# Nanobody mutations at a mixed polar and apolar site

The site on this DUF4440 domain-containing protein posed a problem of mixed chemistry. Apolar side chains lay among acidic and basic ones, beside a stretch rich in glycine and serine, so a binder had to cover greasy surface without stranding polar groups. All structures and binding outcomes described here came from computation, and none was measured.

Target sequence: MPEAERDAVEAAIEGELRLLDPEVRASADLLGAQLHPEFIEFGSSGGRFDRTDVIVALTEEGARPAPPITASRMTGVRLAPDVVHLTFDTDNNGRLAHRSSLWRRTEDGWLLYFHQATPFTAPPASSLTRHG

Starting nanobody (VHH): EVQLVESGGGVVQPGGSLRLSCAASGSLFSKYAVAWYRQAPGKQRELVALISSAGSINSADSVKGRFTISRVNAKDTVYLQMNSLRPEDTALYYCYMNGDLSGAFLSYWGQGTLVTVSS

The predicted pose of the binder on its target:
């Protein structure tokens, strides 16, 4: 694959993982630096959250003790020169979700443009084995 | 810090009515789903009614037609109007609020307000 395509997907993945970093989530400046001015997130609550909403909610959440959020199955595809689509799963204290993000290239770098999550329930424990 | 404070519980005769209120502090109330749960002695906590940020309502079959959930976003408040109360509605009623934001699932519970329906 072209080096520029791999670099774009890698940059988006690094950005997504920064959004899970507690230090980033606790800082309005660091968090805001990752979000596109037109950012929209659709939450499982039915809420539509813009950039300001997310900054307020996450920096307030980041000031509280919380278990770490872990990401897995991270996959990226460059859909256009300035668009990367990421899919991944998260585990937040047993709350599992499939997640979809769109990252856009701007003059300020790759910024998160859209995010949505779908909660799911893990398969029964008897079917779980560690093979990745 | 986000806090939820319930009020309006009390003792009422069967067939009576009560209105529960839940006041939220903090921000972004209008963006979250809000719900009432209840827990009777010896039973598991169960959903009574939920209202999404967009105003979509889901209620337990056992309370449909009798209980109405509503929200007033300008007051950061959710209500539960309970009519035609029955003894089996006796429980501790909890306000619940949640949102899912950029990898985080945020959830908040109130302390509960007691509703007793007895003759």
């Amino acid at each position: 694959m072209p080096e520029a395509e791999r670099d774009a997907v890698e940059a988006a993945i690094e950005g997504e993982l920064r959004l899970l970093d507690p230090e980033v989530r606790a800082s309005a400046d660091l968090l805001g630096a990752q979000l596109h001015p037109e950012f929209i997130e659709f939450g499982s609550s039915g809420g539509r959250f813009d950039r300001t909403d997310v900054i307020v909610a996450l920096t307030e959440e980041g000031a509280r003790p919380a278990p770490p959020i872990t990401a897995s199955r991270m996959t990226g595809v460059r859909l256009a020169p300035d668009v990367v689509h990421l899919t991944f799963d998260t585990d937040n204290n047993g709350r599992l979700a499939h997640r979809s993000s769109l990252w856009r290239r701007t003059e300020d770098g790759w910024l998160l443009y859209f995010h949505q999550a779908t909660p799911f329930t893990a398969p029964p424990a008897s079917s779980l084995t560690r093979h990745g | 810090e986000v806090q939820l404070v319930e009020s309006g519980g009390g003792v009422v005769q069967p067939g009576g009515s009560l209105r529960l209120s839940c006041a939220a502090s903090g921000s972004l109330f209008s963006k979250y789903a809000v719900a009432w749960y209840r827990q009777a002695p010896g039973k598991q906590r169960e959903l009574v009614a939920l209202i999404s940020s967009a105003g979509s309502i889901n209620s337990a079959d056992s309370v449909k037609g009798r209980f109405t959930i509503s929200r007033v976003n300008a007051k950061d408040t959710v209500y539960l109007q309970m009519n035609s109360l029955r003894p089996e509605d006796t429980a501790l009623y909890y306000c619940y609020m949640n949102g899912d934001l950029s990898g985080a699932f945020l959830s908040y519970w109130g302390q509960g307000t007691l509703v007793t329906v007895s003759s």

Residues were numbered sequentially along each chain, not by an antibody scheme. Each design was made from, and compared with, the best one so far, called the parent.

## 1. K31L and L101I

Pairing K31L in CDR1 with L101I in CDR3 gave a predicted loss. Binder Lys31 had formed a salt bridge with target Asp53 and hydrogen bonds with Ser45 and Arg48, while Leu101 had rested on target Phe49, Val54 and Leu58. No reliable pose emerged. Removing the lysine's charge was a plausible cost, but the mutations were not separated.

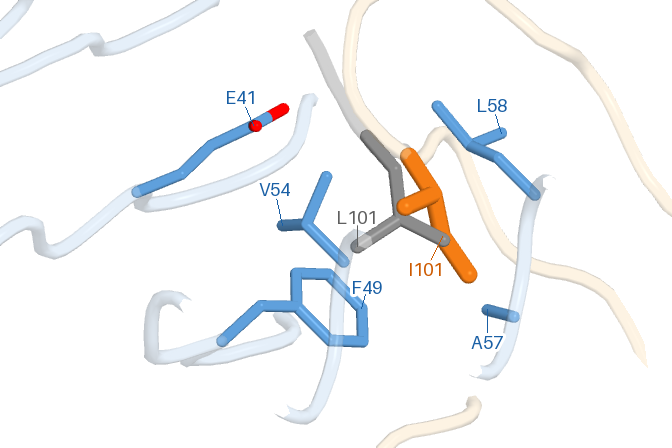
L101I near target Phe49, Val54 and Leu58, with the old side chain gray, the new one orange and target residues blue. These views use one predicted model apiece and draw its polar contacts as dashes; only those that persist from model to model count as bonds in the text.

## 2. S53R

The CDR2 mutation S53R was disfavored by the calculation. The serine had hydrogen-bonded to the target backbone at Ser45, Gly46 and Gly47. The variant could not be placed with confidence, and arginine may have been too long for such a close approach.

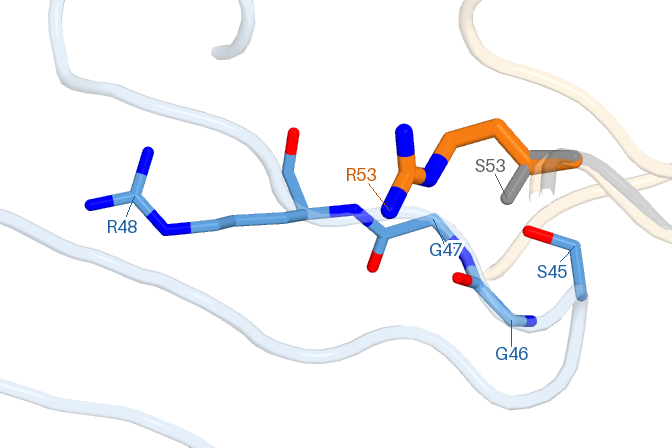
S53R, laid onto the parent's pose, beside target Ser45, Gly46, Gly47 and Arg48.

## 3. S102K

S102K in CDR3 left the prediction essentially unchanged and was not kept. Serine had hydrogen-bonded to target Glu41, whereas lysine reached farther, forming a salt bridge with target Glu16 and lying against Glu41 and His115. The cost of burying a flexible, charged group may have offset these contacts.

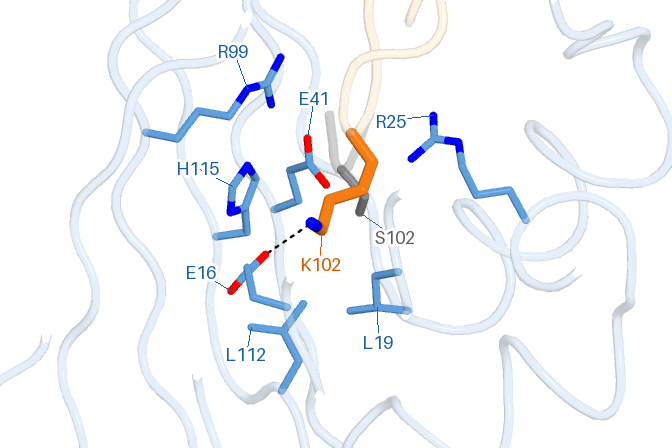
S102K among target Glu16, Arg25, Glu41 and His115.

## 4. L28Y and D100Q

With L28Y in CDR1 and D100Q in CDR3, the design came out behind in the prediction. Binder Leu28 had covered Asp53, Val56 and Ala57 on a target helix. Binder Asp100 had paired with target Arg99, though close to the like charge of Glu41. Neutral glutamine would remove both attraction and repulsion, but without a dependable pose the cause stayed unclear.

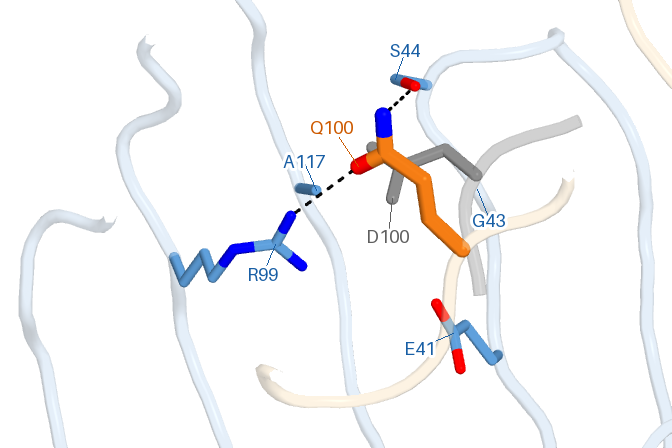
D100Q near target Glu41, Gly43 and Arg99.

## 5. A33N and S102R

A33N in CDR1 and S102R in CDR3 produced a predicted gain, and this design became the parent. Where alanine had only touched target Ser45, Asn33 hydrogen-bonded to its backbone. Binder Arg102 formed salt bridges with target Glu16 and Glu41, hydrogen-bonded to His115 and lay against Leu19 and Leu58, despite the nearby positive charge of Arg25. Its broad guanidinium group may have suited this acidic spot better than lysine's amine, though neither mutation could be credited alone.

The pose also shifted. Binder Asp100 left target Glu41 and Arg99 and made backbone hydrogen bonds with Ser44 and Ser45.

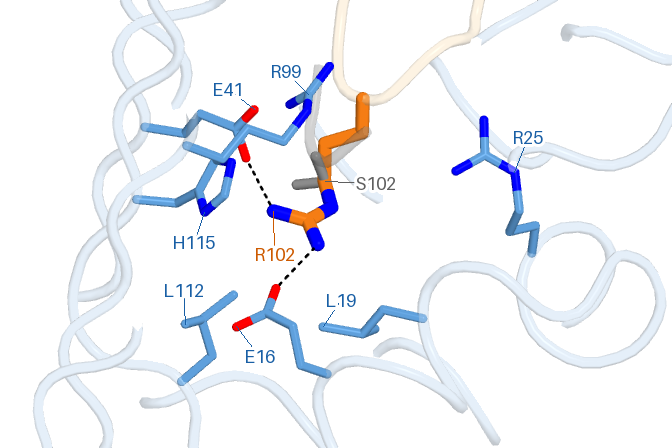
S102R among target Glu16, Leu19, Arg25, Glu41 and His115.

## 6. A104F

The model rated A104F in CDR3 about level with the parent, which was retained. Alanine had scarcely reached the target, while phenylalanine spread over target Arg25, Leu58, Arg64, Pro65 and Ala66. The contacts did not explain why this extra packing brought no benefit.

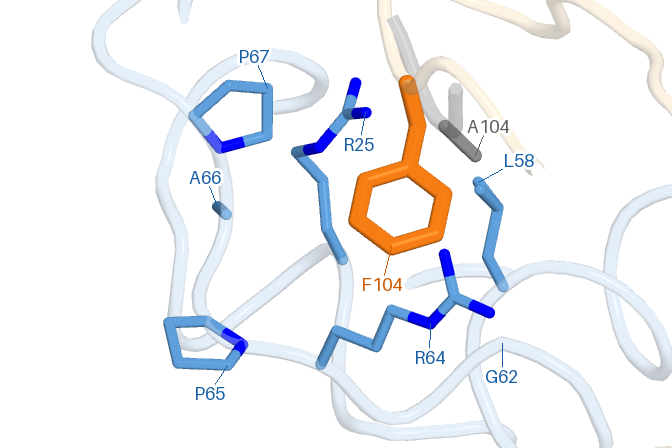
A104F beside target Arg25, Leu58, Arg64, Pro65 and Ala66.

## 7. G99M

The design carrying G99M in CDR3 was expected to be a stronger binder and was carried forward. Glycine had only grazed target Ser45. Methionine reached target Phe49 and Ala57, while binder Tyr32 lost contact with Phe49. The flexible apolar chain probably filled space that glycine had left open.

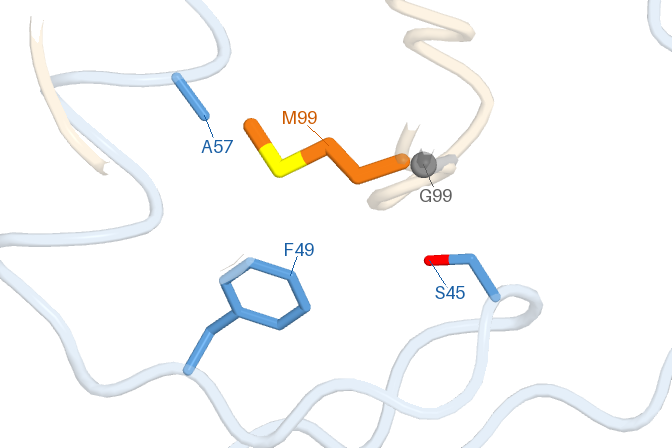
G99M with target Ser45, Phe49 and Ala57.

## 8. L28N and N33L

Together, the CDR1 mutations L28N and N33L caused a large predicted loss. Asn28 kept no steady hold on the target helix, and Leu33 lacked the amide that had bonded to target Ser45. Binder Asp100 also lost its backbone bonds to target Ser44 and Ser45. Either reversal of polarity could have been responsible.

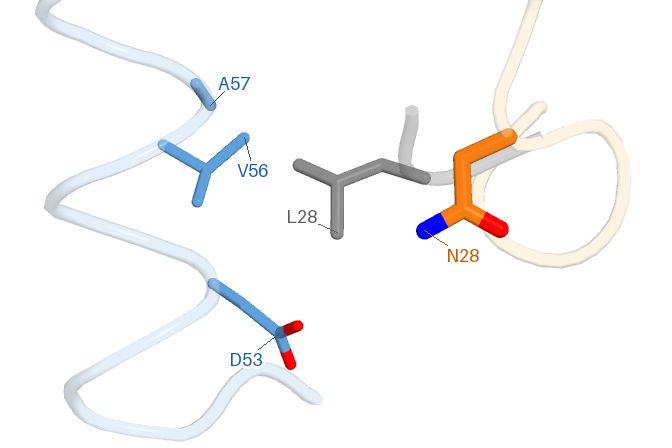
L28N beside target Asp53, Val56 and Ala57.

## 9. L101K

L101K in CDR3 made the nanobody far less likely to bind, by the model. Leucine had sat against target Glu41, Phe49 and Val54, and the variant had no trustworthy pose. A charged amine was probably costly to bury against the apolar part of this patch.

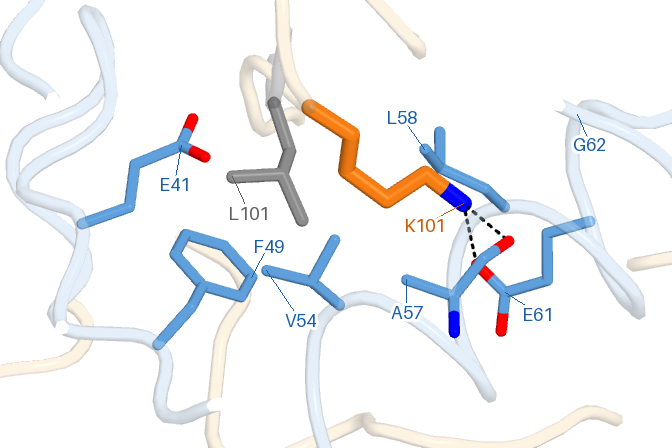
L101K near target Glu41, Phe49, Val54 and Leu58.

## 10. M99P

The calculation strongly disfavored M99P in CDR3. Methionine had contacted target Phe49 and Ala57, and the variant's placement was uncertain. Proline has little reach, lacks a backbone NH and restricts the chain, so it may have both removed packing and distorted the loop.

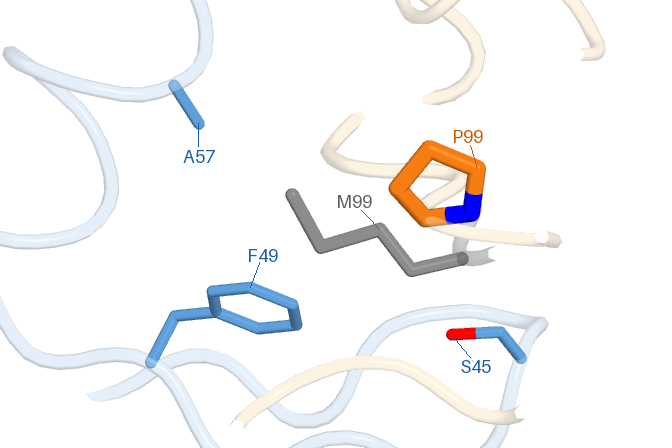
M99P with target Ser45, Phe49 and Ala57.

## 11. L28H and D100Y

Combining L28H in CDR1 with D100Y in CDR3 put the design far behind in the prediction. His28 stayed on the target helix and hydrogen-bonded to its Asp53. Tyr100 exchanged the aspartate's bonds with target Ser44 and Ser45 for contacts with Asn92 and Arg95. Binder Asn33 and Arg102 lost their hydrogen bonds to target Ser45 and His115, respectively, suggesting that the new contacts could not replace the old polar network.

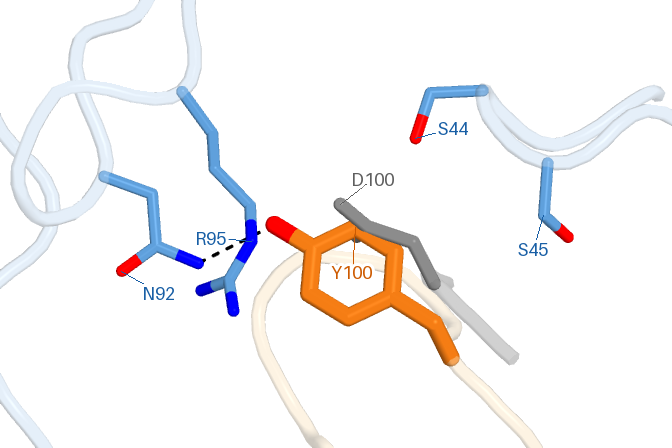
D100Y among target Ser44, Ser45, Asn92 and Arg95.

## 12. L101V

L101V in CDR3 was favored by the calculation and entered the parent. Valine kept leucine's contacts with target Glu41 and Phe49 but gave up Val54. Meanwhile, binder Ser27, Leu28 and Tyr32 all engaged target Glu61. The shorter side chain may have let CDR1 settle against that loop residue.

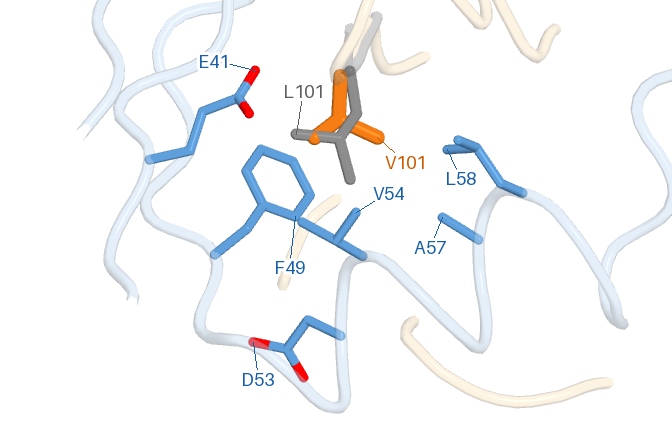
L101V near target Glu41, Phe49 and Val54.

## 13. L28K and L106V

A large predicted loss followed L28K in CDR1 and L106V in CDR3. Leu28 had covered target Asp53, Val56, Ala57 and Glu61, but lysine merely brushed Asp53 despite their opposite charges. Binder residue 106 moved from target Glu61 to Ala63, and the CDR1 hydrogen bonds to Glu61 disappeared. Lost packing at either position could have contributed.

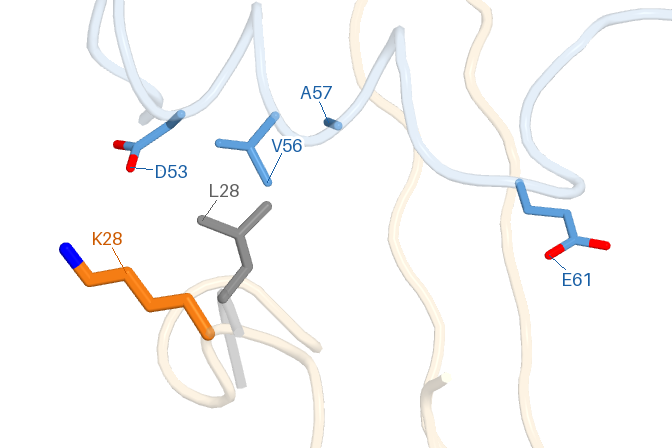
L28K beside target Asp53, Val56, Ala57 and Glu61.

## 14. F105W

F105W in CDR3 made no clear difference to the prediction and was not adopted. Both rings leaned on target Arg95, so the larger indole apparently offered little that phenylalanine had not supplied.

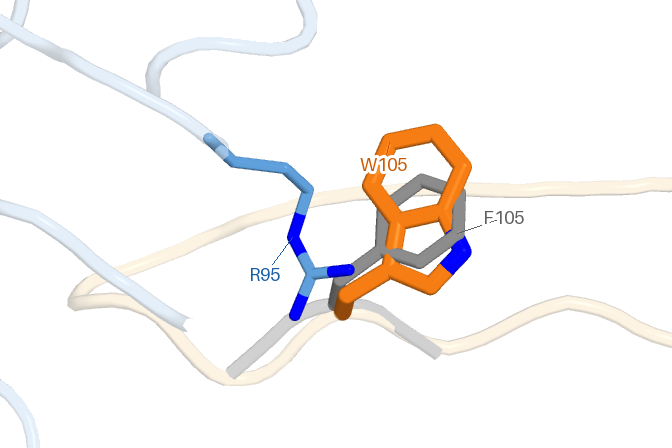
F105W next to target Arg95.

## 15. L106F and S107E

The CDR3 pair L106F and S107E came out ahead in the prediction, and both were kept. Phe106 preserved leucine's contact with target Glu61 and added Ala57, while binder residue 107 made no lasting contact before or after. Binder Asp100 gained packing against target Ser45 but lost a backbone bond to Ser44. The ring's wider coverage was a plausible explanation, although an indirect effect of the glutamate was not excluded.

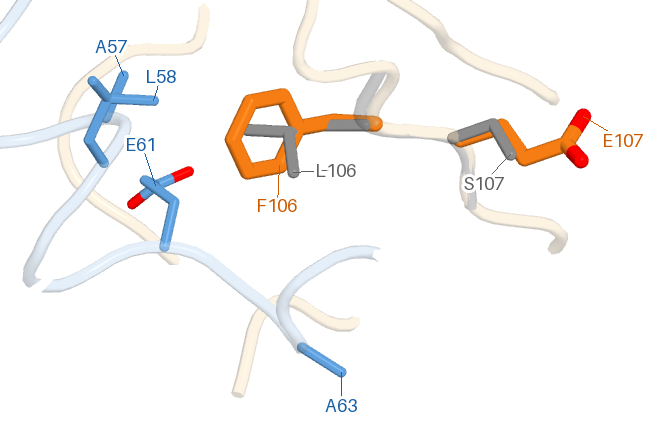
L106F and S107E with target Ala57, Leu58, Glu61 and Ala63.

## 16. N33Q

With N33Q in CDR1, the nanobody was expected to be a weaker binder. Glutamine lost asparagine's hydrogen bond to the backbone of target Ser45 and hardly touched that residue. The extra methylene probably moved the amide out of position.

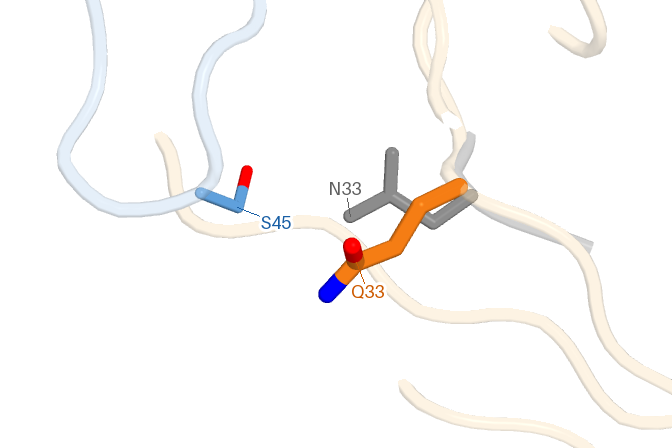
N33Q next to target Ser45.

## 17. L28Y and M99I

L28Y in CDR1 with M99I in CDR3 was strongly disfavored by the calculation. Tyr28 hydrogen-bonded to target Asp53 and Glu61 but lacked leucine's contact with Ala57. Ile99, like methionine, touched target Phe49. However, binder Asn33 and Asp100 lost their bonds to target Ser45, so either the bulky ring or the branched isoleucine may have displaced the loops.

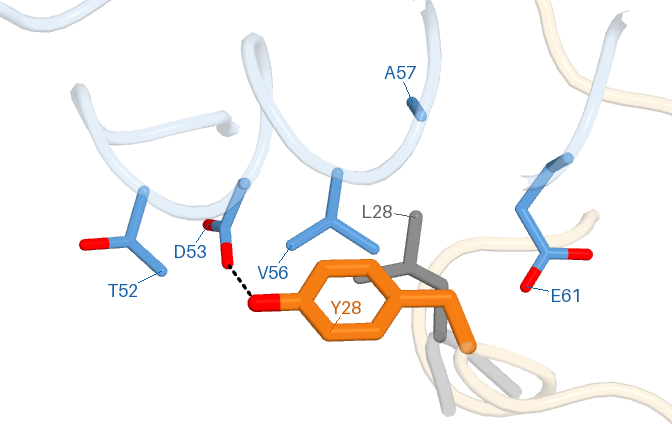
L28Y beside target Asp53, Val56, Ala57 and Glu61.

## The final design and what the target favored

Design 15 was the best overall, carrying A33N, G99M, L101V, S102R, L106F and S107E. It came out far ahead of the starting nanobody in the prediction, with a confidently modelled interface.

Final sequence: EVQLVESGGGVVQPGGSLRLSCAASGSLFSKYNVAWYRQAPGKQRELVALISSAGSINSADSVKGRFTISRVNAKDTVYLQMNSLRPEDTALYYCYMNMDVRGAFFEYWGQGTLVTVSS

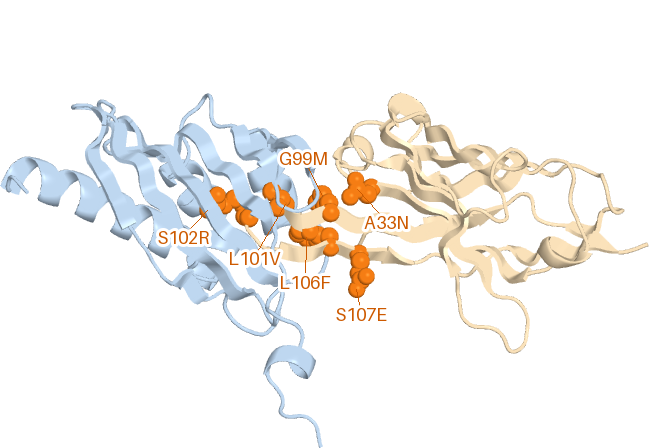
The final complex, with the target pale blue, the binder pale orange and side chains that differ from the start as orange spheres.

The predictions favored apolar cover for target Phe49 and the nearby helix and loop: binder Met99 and a compact Val101 on the ring, with Leu28 and Phe106 against target Ala57 and Glu61. Around these, they favored short polar side chains, Asn33 and Asp100, at the target's Ser44–Ser45 loop. Complementary charges completed the modelled interface, with binder Arg102 at target Glu16 and Glu41, Lys31 at target Asp53, and Asp100 at target Arg95.

The calculation argued against lysine at binder position 101, proline at 99, arginine at 53 and a longer amide at 33. Every design that replaced Leu28, Lys31 or Asp100 also fell behind, though each carried a second mutation. Extra aromatic bulk at 104 or 105 brought no predicted gain, and every design seen to break the bond between binder Asn33 and target Ser45 was disfavored.